Side-chain replacements in a minibinder against a PKD domain-containing protein

The target is a PKD domain-containing protein from Intrasporangiaceae, or possibly one domain of it. The site spans strands, neighboring loops and a short helix near the C-terminus, and presents both nonpolar and charged side chains.

Target sequence: MGQIQEAFRRLPFSKPTVKIEPKGNVTLVNLPTYYEATWPRDNGLEPGEVSAPVKLLSWSVEFKVDSHSYTFHYGDGTSSGPVEDAGGGYPDGSVKHTYAKPIDAAAVSVDSRLTGQFRVNGGEWVDIDTIADLQDEPVTTLQVREAKARLYTN

Starting 88-residue minibinder: GIEEMIETLEEFLEELLEFVMGMEEYSKKEFRKEAKELYEKAEKALKELSKEIEETEDPELKKEFEDLFEDLMVLFEHIKSYYKGFER

Predicted complex (target, then binder):
Amino acid sequence: MGQIQEAFRRLPFSKPTVKIEPKGNVTLVNLPTYYEATWPRDNGLEPGEVSAPVKLLSWSVEFKVDSHSYTFHYGDGTSSGPVEDAGGGYPDGSVKHTYAKPIDAAAVSVDSRLTGQFRVNGGEWVDIDTIADLQDEPVTTLQVREAKARLYTN
Amino acid sequence: GIEEMIETLEEFLEELLEFVMGMEEYSKKEFRKEAKELYEKAEKALKELSKEIEETEDPELKKEFEDLFEDLMVLFEHIKSYYKGFER
Repeated sequence: MGQIQEAFRRLPFSKPTVKIEPKGNVTLVNLPTYYEATWPRDNGLEPGEVSAPVKLLSWSVEFKVDSHSYTFHYGDGTSSGPVEDAGGGYPDGSVKHTYAKPIDAAAVSVDSRLTGQFRVNGGEWVDIDTIADLQDEPVTTLQVREAKARLYTN
Repeated sequence: GIEEMIETLEEFLEELLEFVMGMEEYSKKEFRKEAKELYEKAEKALKELSKEIEETEDPELKKEFEDLFEDLMVLFEHIKSYYKGFER
């Protein structure tokens, strides 16, 4: 079990990025902004995928990857999570934030935790009972600015 | 005149901002028709501003148009997300 759990945590996982609405990665102070964790289609393992077999001693082990939780970092010193929902866009997205001050380049990111199942030699799927805490998730840059035109809207 | 155009665009930006701030609080259906109208108006205004920015040689006026364009683009993307979100 310990060798299988360690092998899971060392799988070549993909890393989620943050999709931001509005598009263009510019928002205004006090304007509602929406965030979604998105998994790029690359060679890494993502939630919903099954790994190629990994040989552990005499065993052939396959892993099925599931999402566990997300923590969103907004680049202003605040964060939301851990939450199970990956967020979404307007208007129903569960992950949203407003900024109180302008920021030239807010570093937005999402920390993700994965769990899953394993099977040995094509047997039954068994919960792996461990968490892979991904590291170094990509930063998405968001500009937060005040409106440049004279807007006096309440 | 150019001054009248700028004033009209600033009033439109205020209308857009009020709409975007309100759409979080109320039913999506209540704002869908207005969102379509504002989306279409904003799209046209962006095209007009882009043309004015290219044609304007006065650097101070050019910057004023660029500032209006940038604010309008942010609000346009919010309205676009809302309007397109109802299509799915």

All structures and binding effects described here are computed estimates that await experimental testing.

In the starting model, binder helix 3 makes most of the contacts. Its Asp67, Glu70 and Asp71 face target Arg145 and Lys148, while its Val74, Leu75 and His78 cover a patch that includes target Pro22, Leu28 and Leu31. Helix 1 adds contacts with target Leu31, Tyr90 and Leu151. Replacements are always in the binder, and each candidate is made from, and compared with, the best design so far.

The first candidate changes Glu14 to Asp, Asp71 to Ser and Glu77 to Lys. Glu14 grazes target Arg150 and Leu151, and Glu77 rests on target Pro22 and Lys23. Asp71 forms a salt bridge with target Arg145 and hydrogen bonds to the target backbone at Lys148 and Ala149. The combination is predicted to destabilize the complex, and no reliable binding geometry emerges. Loss of the Asp71 carboxylate is a likely contributor, since serine is shorter and uncharged.

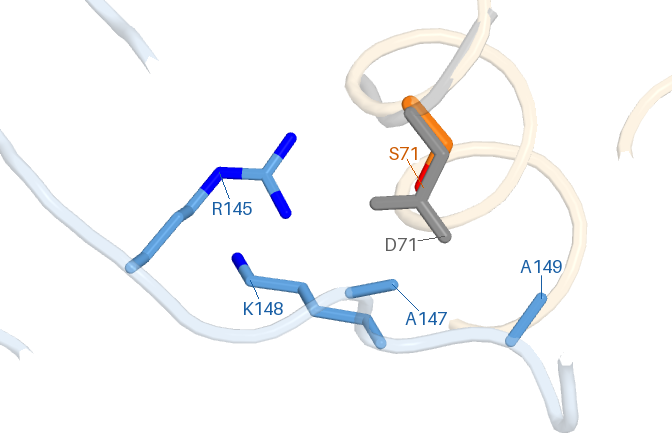
Asp71 to Ser, overlaid on the earlier pose, with the old side chain gray, the new one orange, and target Arg145, Ala147, Lys148 and Ala149 blue. Dashes in these pictures mark polar contacts in a single prediction; some don't hold up in repeat predictions, and the text doesn't count them.

The next candidate combines Leu17 to Arg, Glu77 to Asp and Tyr82 to His. Leu17 lightly touches target Leu31 and Leu151, Glu77 meets target Pro22 and Lys23, and Tyr82 lies against target Pro91. These replacements are predicted to be deleterious. The binder cannot be placed with confidence, but a charged arginine may be poorly suited to a position between target leucines.

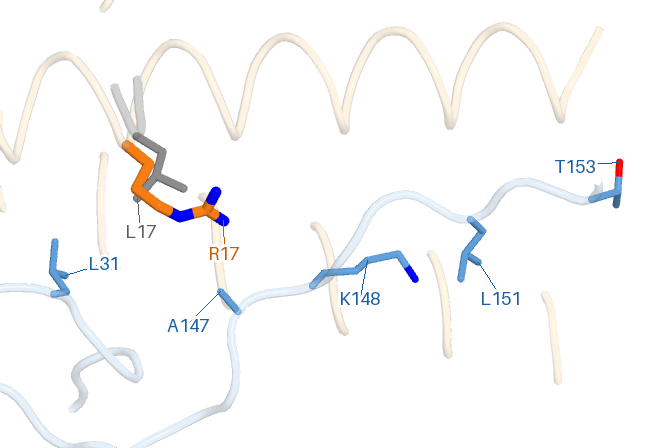
Leu17 to Arg, with target Leu31, Ala147, Lys148 and Leu151.

Glu77 to Ala is then paired with Ser81 to Tyr. Glu77 lies along target Pro22 and Lys23, and Ser81 hydrogen bonds to target Glu21. The pair is predicted to be damaging and leaves the binding mode uncertain. Alanine may give up useful packing, or the rigid tyrosine ring may fit badly where serine sat.

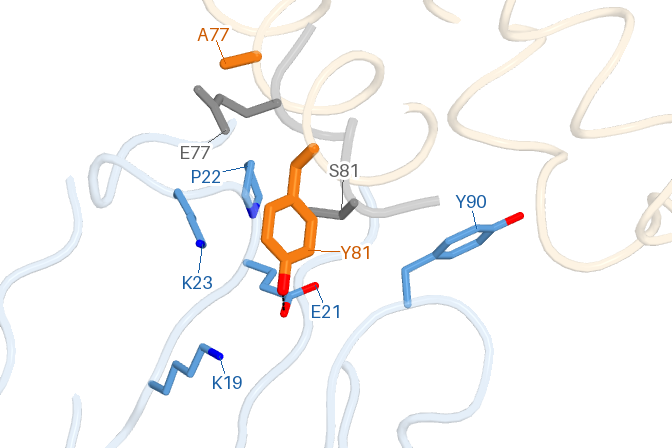
Ser81 to Tyr and Glu77 to Ala, with target Glu21, Pro22, Lys23 and Tyr90.

In helix 1, Leu17 to Gln, Val20 to Tyr and Met21 to Leu alter the surroundings of target Leu31, which Val20 and Met21 contact and Leu17 brushes. Together they are predicted to destabilize the complex. No dependable pose results; added polarity and altered side-chain shapes may disturb the nonpolar cover over that leucine.

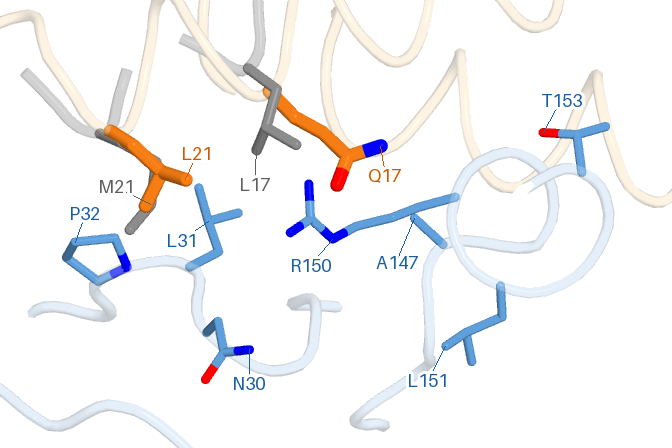
Leu17 to Gln and Met21 to Leu, with target Leu31, Pro32 and Leu151.

Another candidate carries Glu18 to Asp, Asp71 to Lys and Tyr82 to Phe. Glu18 has no persistent partner, Asp71 pairs with target Arg145, and Tyr82 touches target Pro91. The set is predicted to be deleterious, with no trustworthy model of its contacts. Charge reversal at position 71 is a plausible cause, as it would turn attraction to target Arg145 into repulsion.

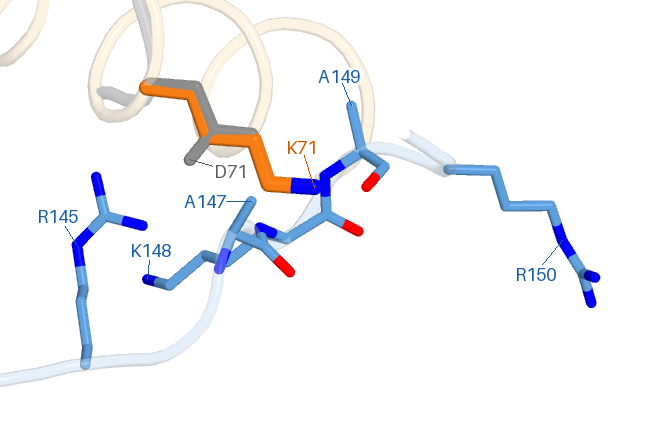
Asp71 to Lys, overlaid on the earlier pose, with target Arg145, Ala147, Lys148 and Ala149.

Leu13 to Gly and Tyr82 to Phe change residues that contact target Leu151 and Pro91, respectively. This candidate is predicted to be damaging, and its placement is unresolved. Glycine removes a nonpolar side chain and tends to weaken helices, which could explain the result, although loss of the tyrosine hydroxyl may also matter.

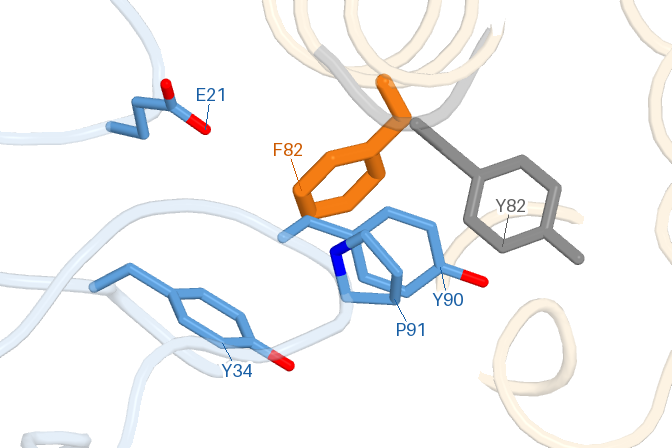
Tyr82 to Phe, with target Glu21, Tyr34, Tyr90 and Pro91.

Glu24 to Asp accompanies Tyr82 to Val. Glu24 only skims target Tyr34 and Lys96, whereas Tyr82 sits against target Pro91. The pair is predicted to be neutral and is not carried forward. Asp24 stays marginally in touch with target Lys96, Val82 meets target Tyr90, and binder Phe31 now reaches target Pro91. An aromatic ring at position 82 thus appears dispensable, perhaps because other packing compensates.

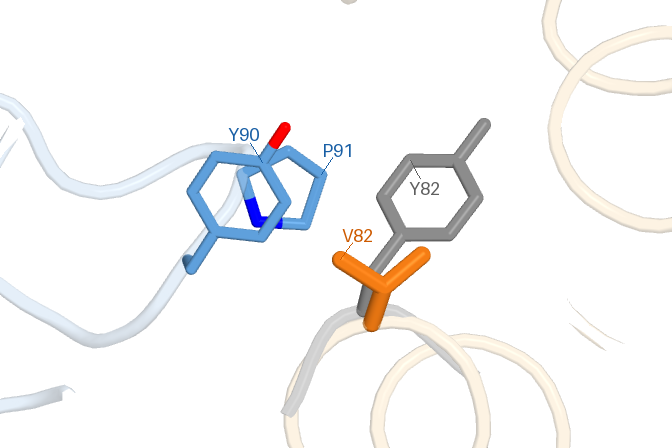
Tyr82 to Val, with target Tyr90 and Pro91.

The next replacements are Glu10 to Leu and Glu70 to Lys. Glu10 grazes target Leu151, while Glu70 has a backbone hydrogen bond with target Arg145 and a salt bridge with target Lys148. They are predicted to be tolerated without gain, so the starting design is retained. Leu10 contacts target Lys148, and Lys70 lies against target Arg145 despite their like charges. Either the new packing offsets the lost salt bridge, or that bridge contributes little.

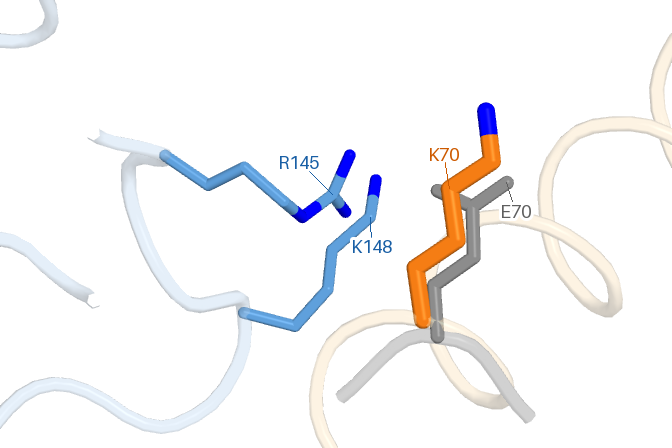
Glu70 to Lys, with target Arg145 and Lys148.

Leu13 to Val, Glu24 to Arg and His78 to Asn are made together. Leu13 contacts target Leu151, and Glu24 skims target Tyr34 and Lys96. His78 nestles among target Pro22, Leu31 and Tyr90 and hydrogen bonds to the backbone of target Pro32. The candidate is predicted to destabilize the complex and yields no convincing arrangement. The small, polar asparagine may fill the histidine site poorly, though its effect is not isolated.

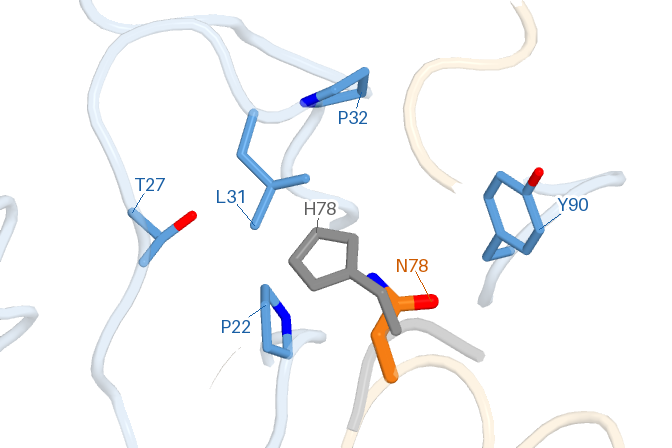
His78 to Asn, with target Pro22, Leu31, Pro32 and Tyr90.

Glu14 to Lys and Glu18 to Asp lie a turn apart in helix 1. Glu14 brushes target Arg150 and Leu151, and Glu18 makes no lasting contact. The pair is predicted to stabilize the complex, and this candidate becomes the best design so far. Lys14 rests against target Tyr152, which Asp18 touches lightly, while binder Phe31 and Leu68 gain contacts with target Tyr90 and Ala149, respectively. Laying the lysine's methylene groups on an aromatic ring may help, but neither replacement can be credited alone.

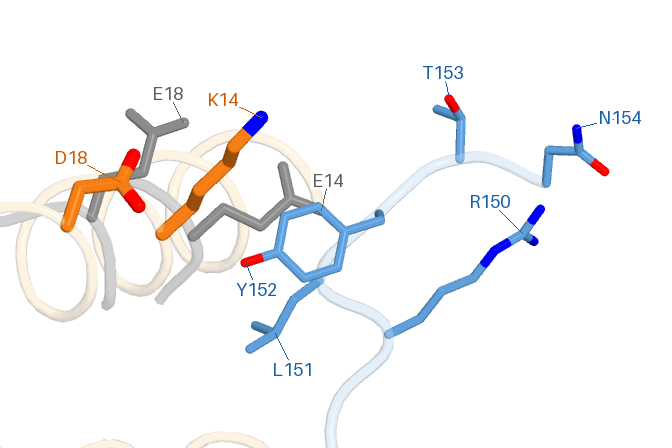
Glu14 to Lys and Glu18 to Asp, with target Arg150, Leu151 and Tyr152.

With Lys14 and Asp18 in place, a candidate adds Met21 to Tyr and Leu68 to Tyr. Met21 contacts target Leu31 and Pro32, and Leu68 contacts target Ala149. The change is predicted to be strongly deleterious. No reliable pose is found, possibly because bulky rings crowd spaces that accommodate aliphatic side chains.

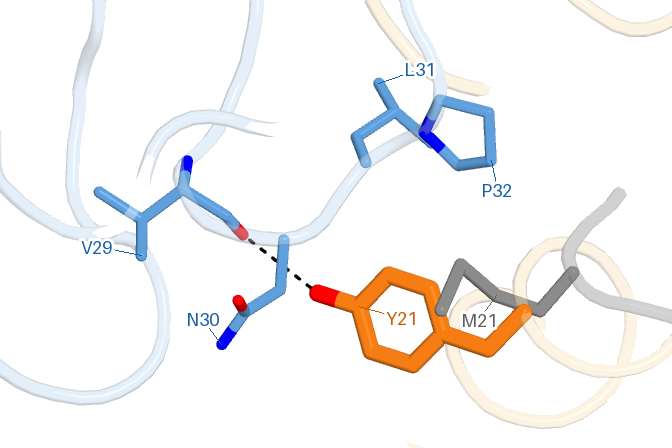
Met21 to Tyr, with target Val29, Asn30, Leu31 and Pro32.

Leu13 to Met and Leu75 to Asn replace residues lying against target Leu151 and Leu31, respectively. They are predicted to destabilize the complex greatly, and the contacts can no longer be assigned. Asparagine would put a polar amide against a target leucine, a likely penalty, although the methionine may share responsibility.

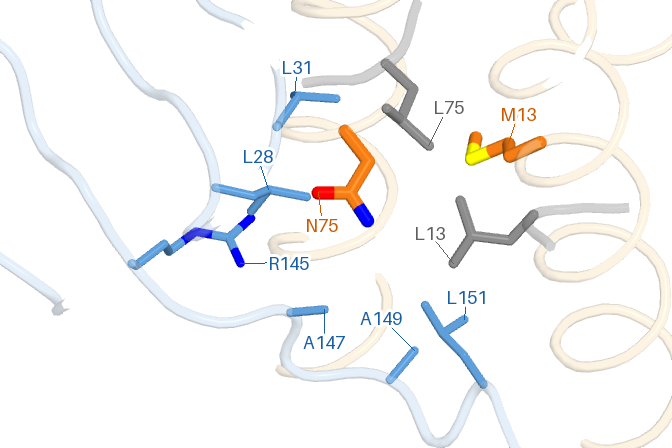
Leu75 to Asn and Leu13 to Met, overlaid on the earlier pose, with target Leu28, Leu31 and Leu151.

In helix 3, Leu68 to Ile is combined with Glu70 to Thr. Leu68 touches target Ala149, and Glu70 engages target Arg145 and Lys148. The combination is predicted to be severely damaging, with no well-defined binding mode. Because Lys70 is tolerated in an earlier candidate, loss of the acid seems an insufficient explanation. Both new residues are beta-branched and may strain the helix.

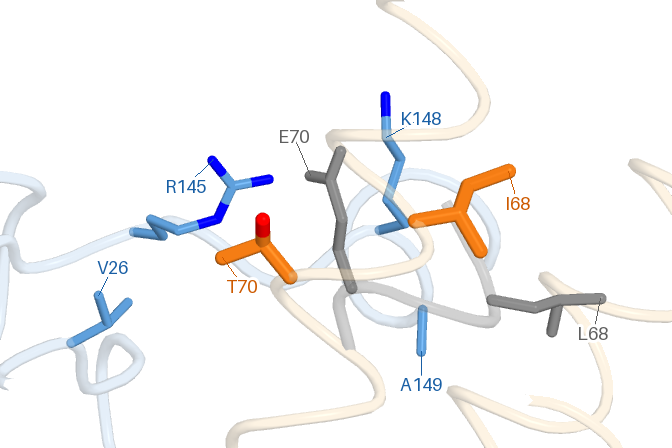
Glu70 to Thr and Leu68 to Ile, with target Val26, Arg145, Lys148 and Ala149.

Another candidate introduces Lys14 to Ile, Met23 to Leu and Lys28 to Glu. Lys14 contacts target Tyr152 and Met23 contacts target Tyr90, while Lys28 in helix 2 has no regular target partner. This set is predicted to be highly deleterious. Its geometry is uncertain, but branched side chains may follow the target's tyrosine rings less well than long, flexible ones.

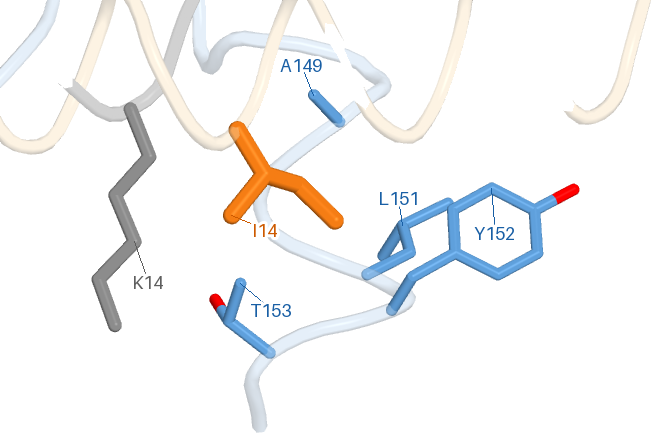
Lys14 to Ile, with target Ala149, Leu151, Tyr152 and Thr153.

Phe31 to Arg is next paired with Glu77 to Ile. Binder Phe31 lies against target Tyr90 and Pro91, and Glu77 against target Pro22 and Lys23. The pair is predicted to destabilize the complex sharply, leaving no credible pose. Arginine may disrupt the ring's packing, and isoleucine lacks the reach and negative charge that could suit target Lys23.

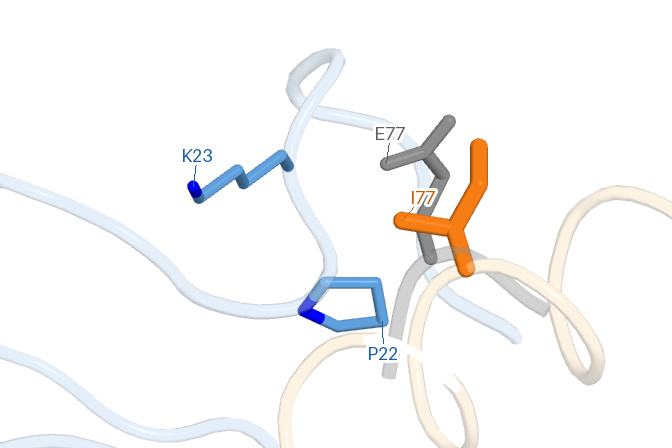
Glu77 to Ile, with target Pro22 and Lys23.

Asp67 to Ser and Tyr82 to Arg affect opposite ends of the interface, where Asp67 meets target Lys148 and Tyr82 meets target Tyr90 and Pro91. They are predicted to be very damaging, and the binder's position becomes indeterminate. Removing an acid beside a target lysine may be costly, as may fitting a broad guanidinium group against the target loop.

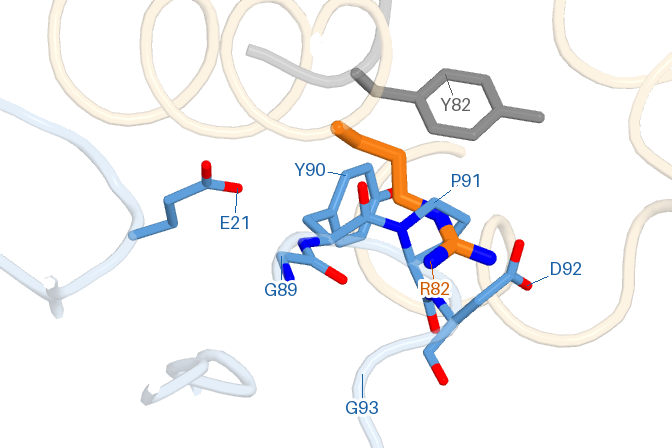
Tyr82 to Arg, overlaid on the earlier pose, with target Glu21, Tyr90, Pro91 and Asp92.

His78 to Phe, Ser81 to Met and Tyr82 to Lys cluster near the end of helix 3. His78 contacts target Pro22, Leu31, Tyr34 and Tyr90 and hydrogen bonds to the backbone of target Pro32. Ser81 touches target Glu21, and Tyr82 touches target Tyr90 and Pro91. The set is predicted to be strongly beneficial and is kept. Phe78 sits among target Pro22, Thr27, Leu28 and Leu31, Met81 spans target Glu21, Pro22 and Tyr90, and Lys82 lies along target Tyr90 and hydrogen bonds to it.

The binder also shifts. Its Leu17 gains contact with target Arg150, Asp67 forms a salt bridge with target Lys148, and Glu70 presses against target Arg145. Binder Leu13, Lys14 and Phe31 lose their respective contacts with target Leu151, Tyr152 and Tyr90. Fuller nonpolar packing probably outweighs the lost histidine hydrogen bond, but the three contributions cannot be separated.

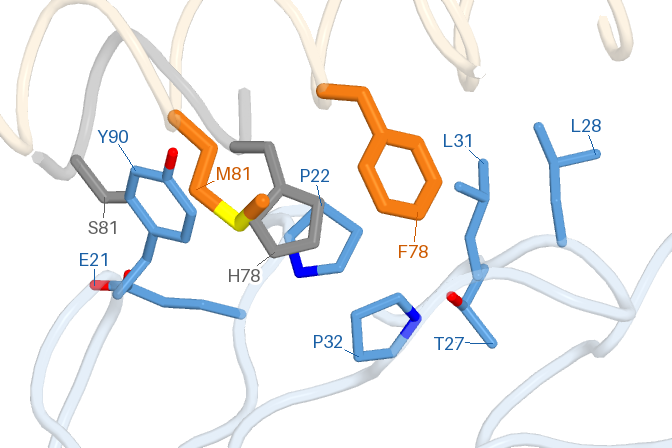
His78 to Phe and Ser81 to Met, with target Glu21, Pro22, Leu28, Leu31 and Tyr90.

This candidate is the best overall and is predicted to form a much more stable complex than the starting design. It carries Glu14 to Lys, Glu18 to Asp, His78 to Phe, Ser81 to Met and Tyr82 to Lys, and its interface is modelled with confidence.

Final sequence: GIEEMIETLEEFLKELLDFVMGMEEYSKKEFRKEAKELYEKAEKALKELSKEIEETEDPELKKEFEDLFEDLMVLFEFIKMKYKGFER

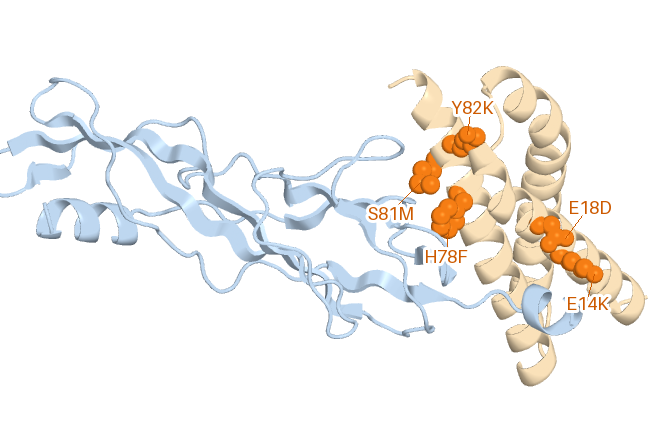
The final complex, with the target pale blue, the binder pale orange, and side chains that differ from the start as orange spheres.

For this target, the predictions favor a helix with a nonpolar center and an acidic flank. Binder Val74, Leu75, Phe78 and Met81 cover the target surface around Pro22, Leu28 and Leu31, supported by binder Met21. Binder Asp67, Glu70 and Asp71 pair with target Lys148 and Arg145. Asp71, which also hydrogen bonds to the target backbone, appears worth preserving, whereas the charge at position 70 seems less critical. At the edges, the favored design uses long side chains: Glu24 and Lys82 on target Tyr90, Glu77 on target Lys23, Arg88 on target Glu21, and Glu10, Lys14 and Leu17 along the target's C-terminal helix.

Since every candidate combines replacements, advice on single positions remains an inference. The predictions disfavor candidates that replace Asp71, Glu77 or Leu13, put polar residues at binder positions 17 or 75, shrink position 78, or bring tyrosine to positions 20, 21, 68 or 81. They also argue against introducing glycine or closely spaced beta-branched residues into the contacting helices.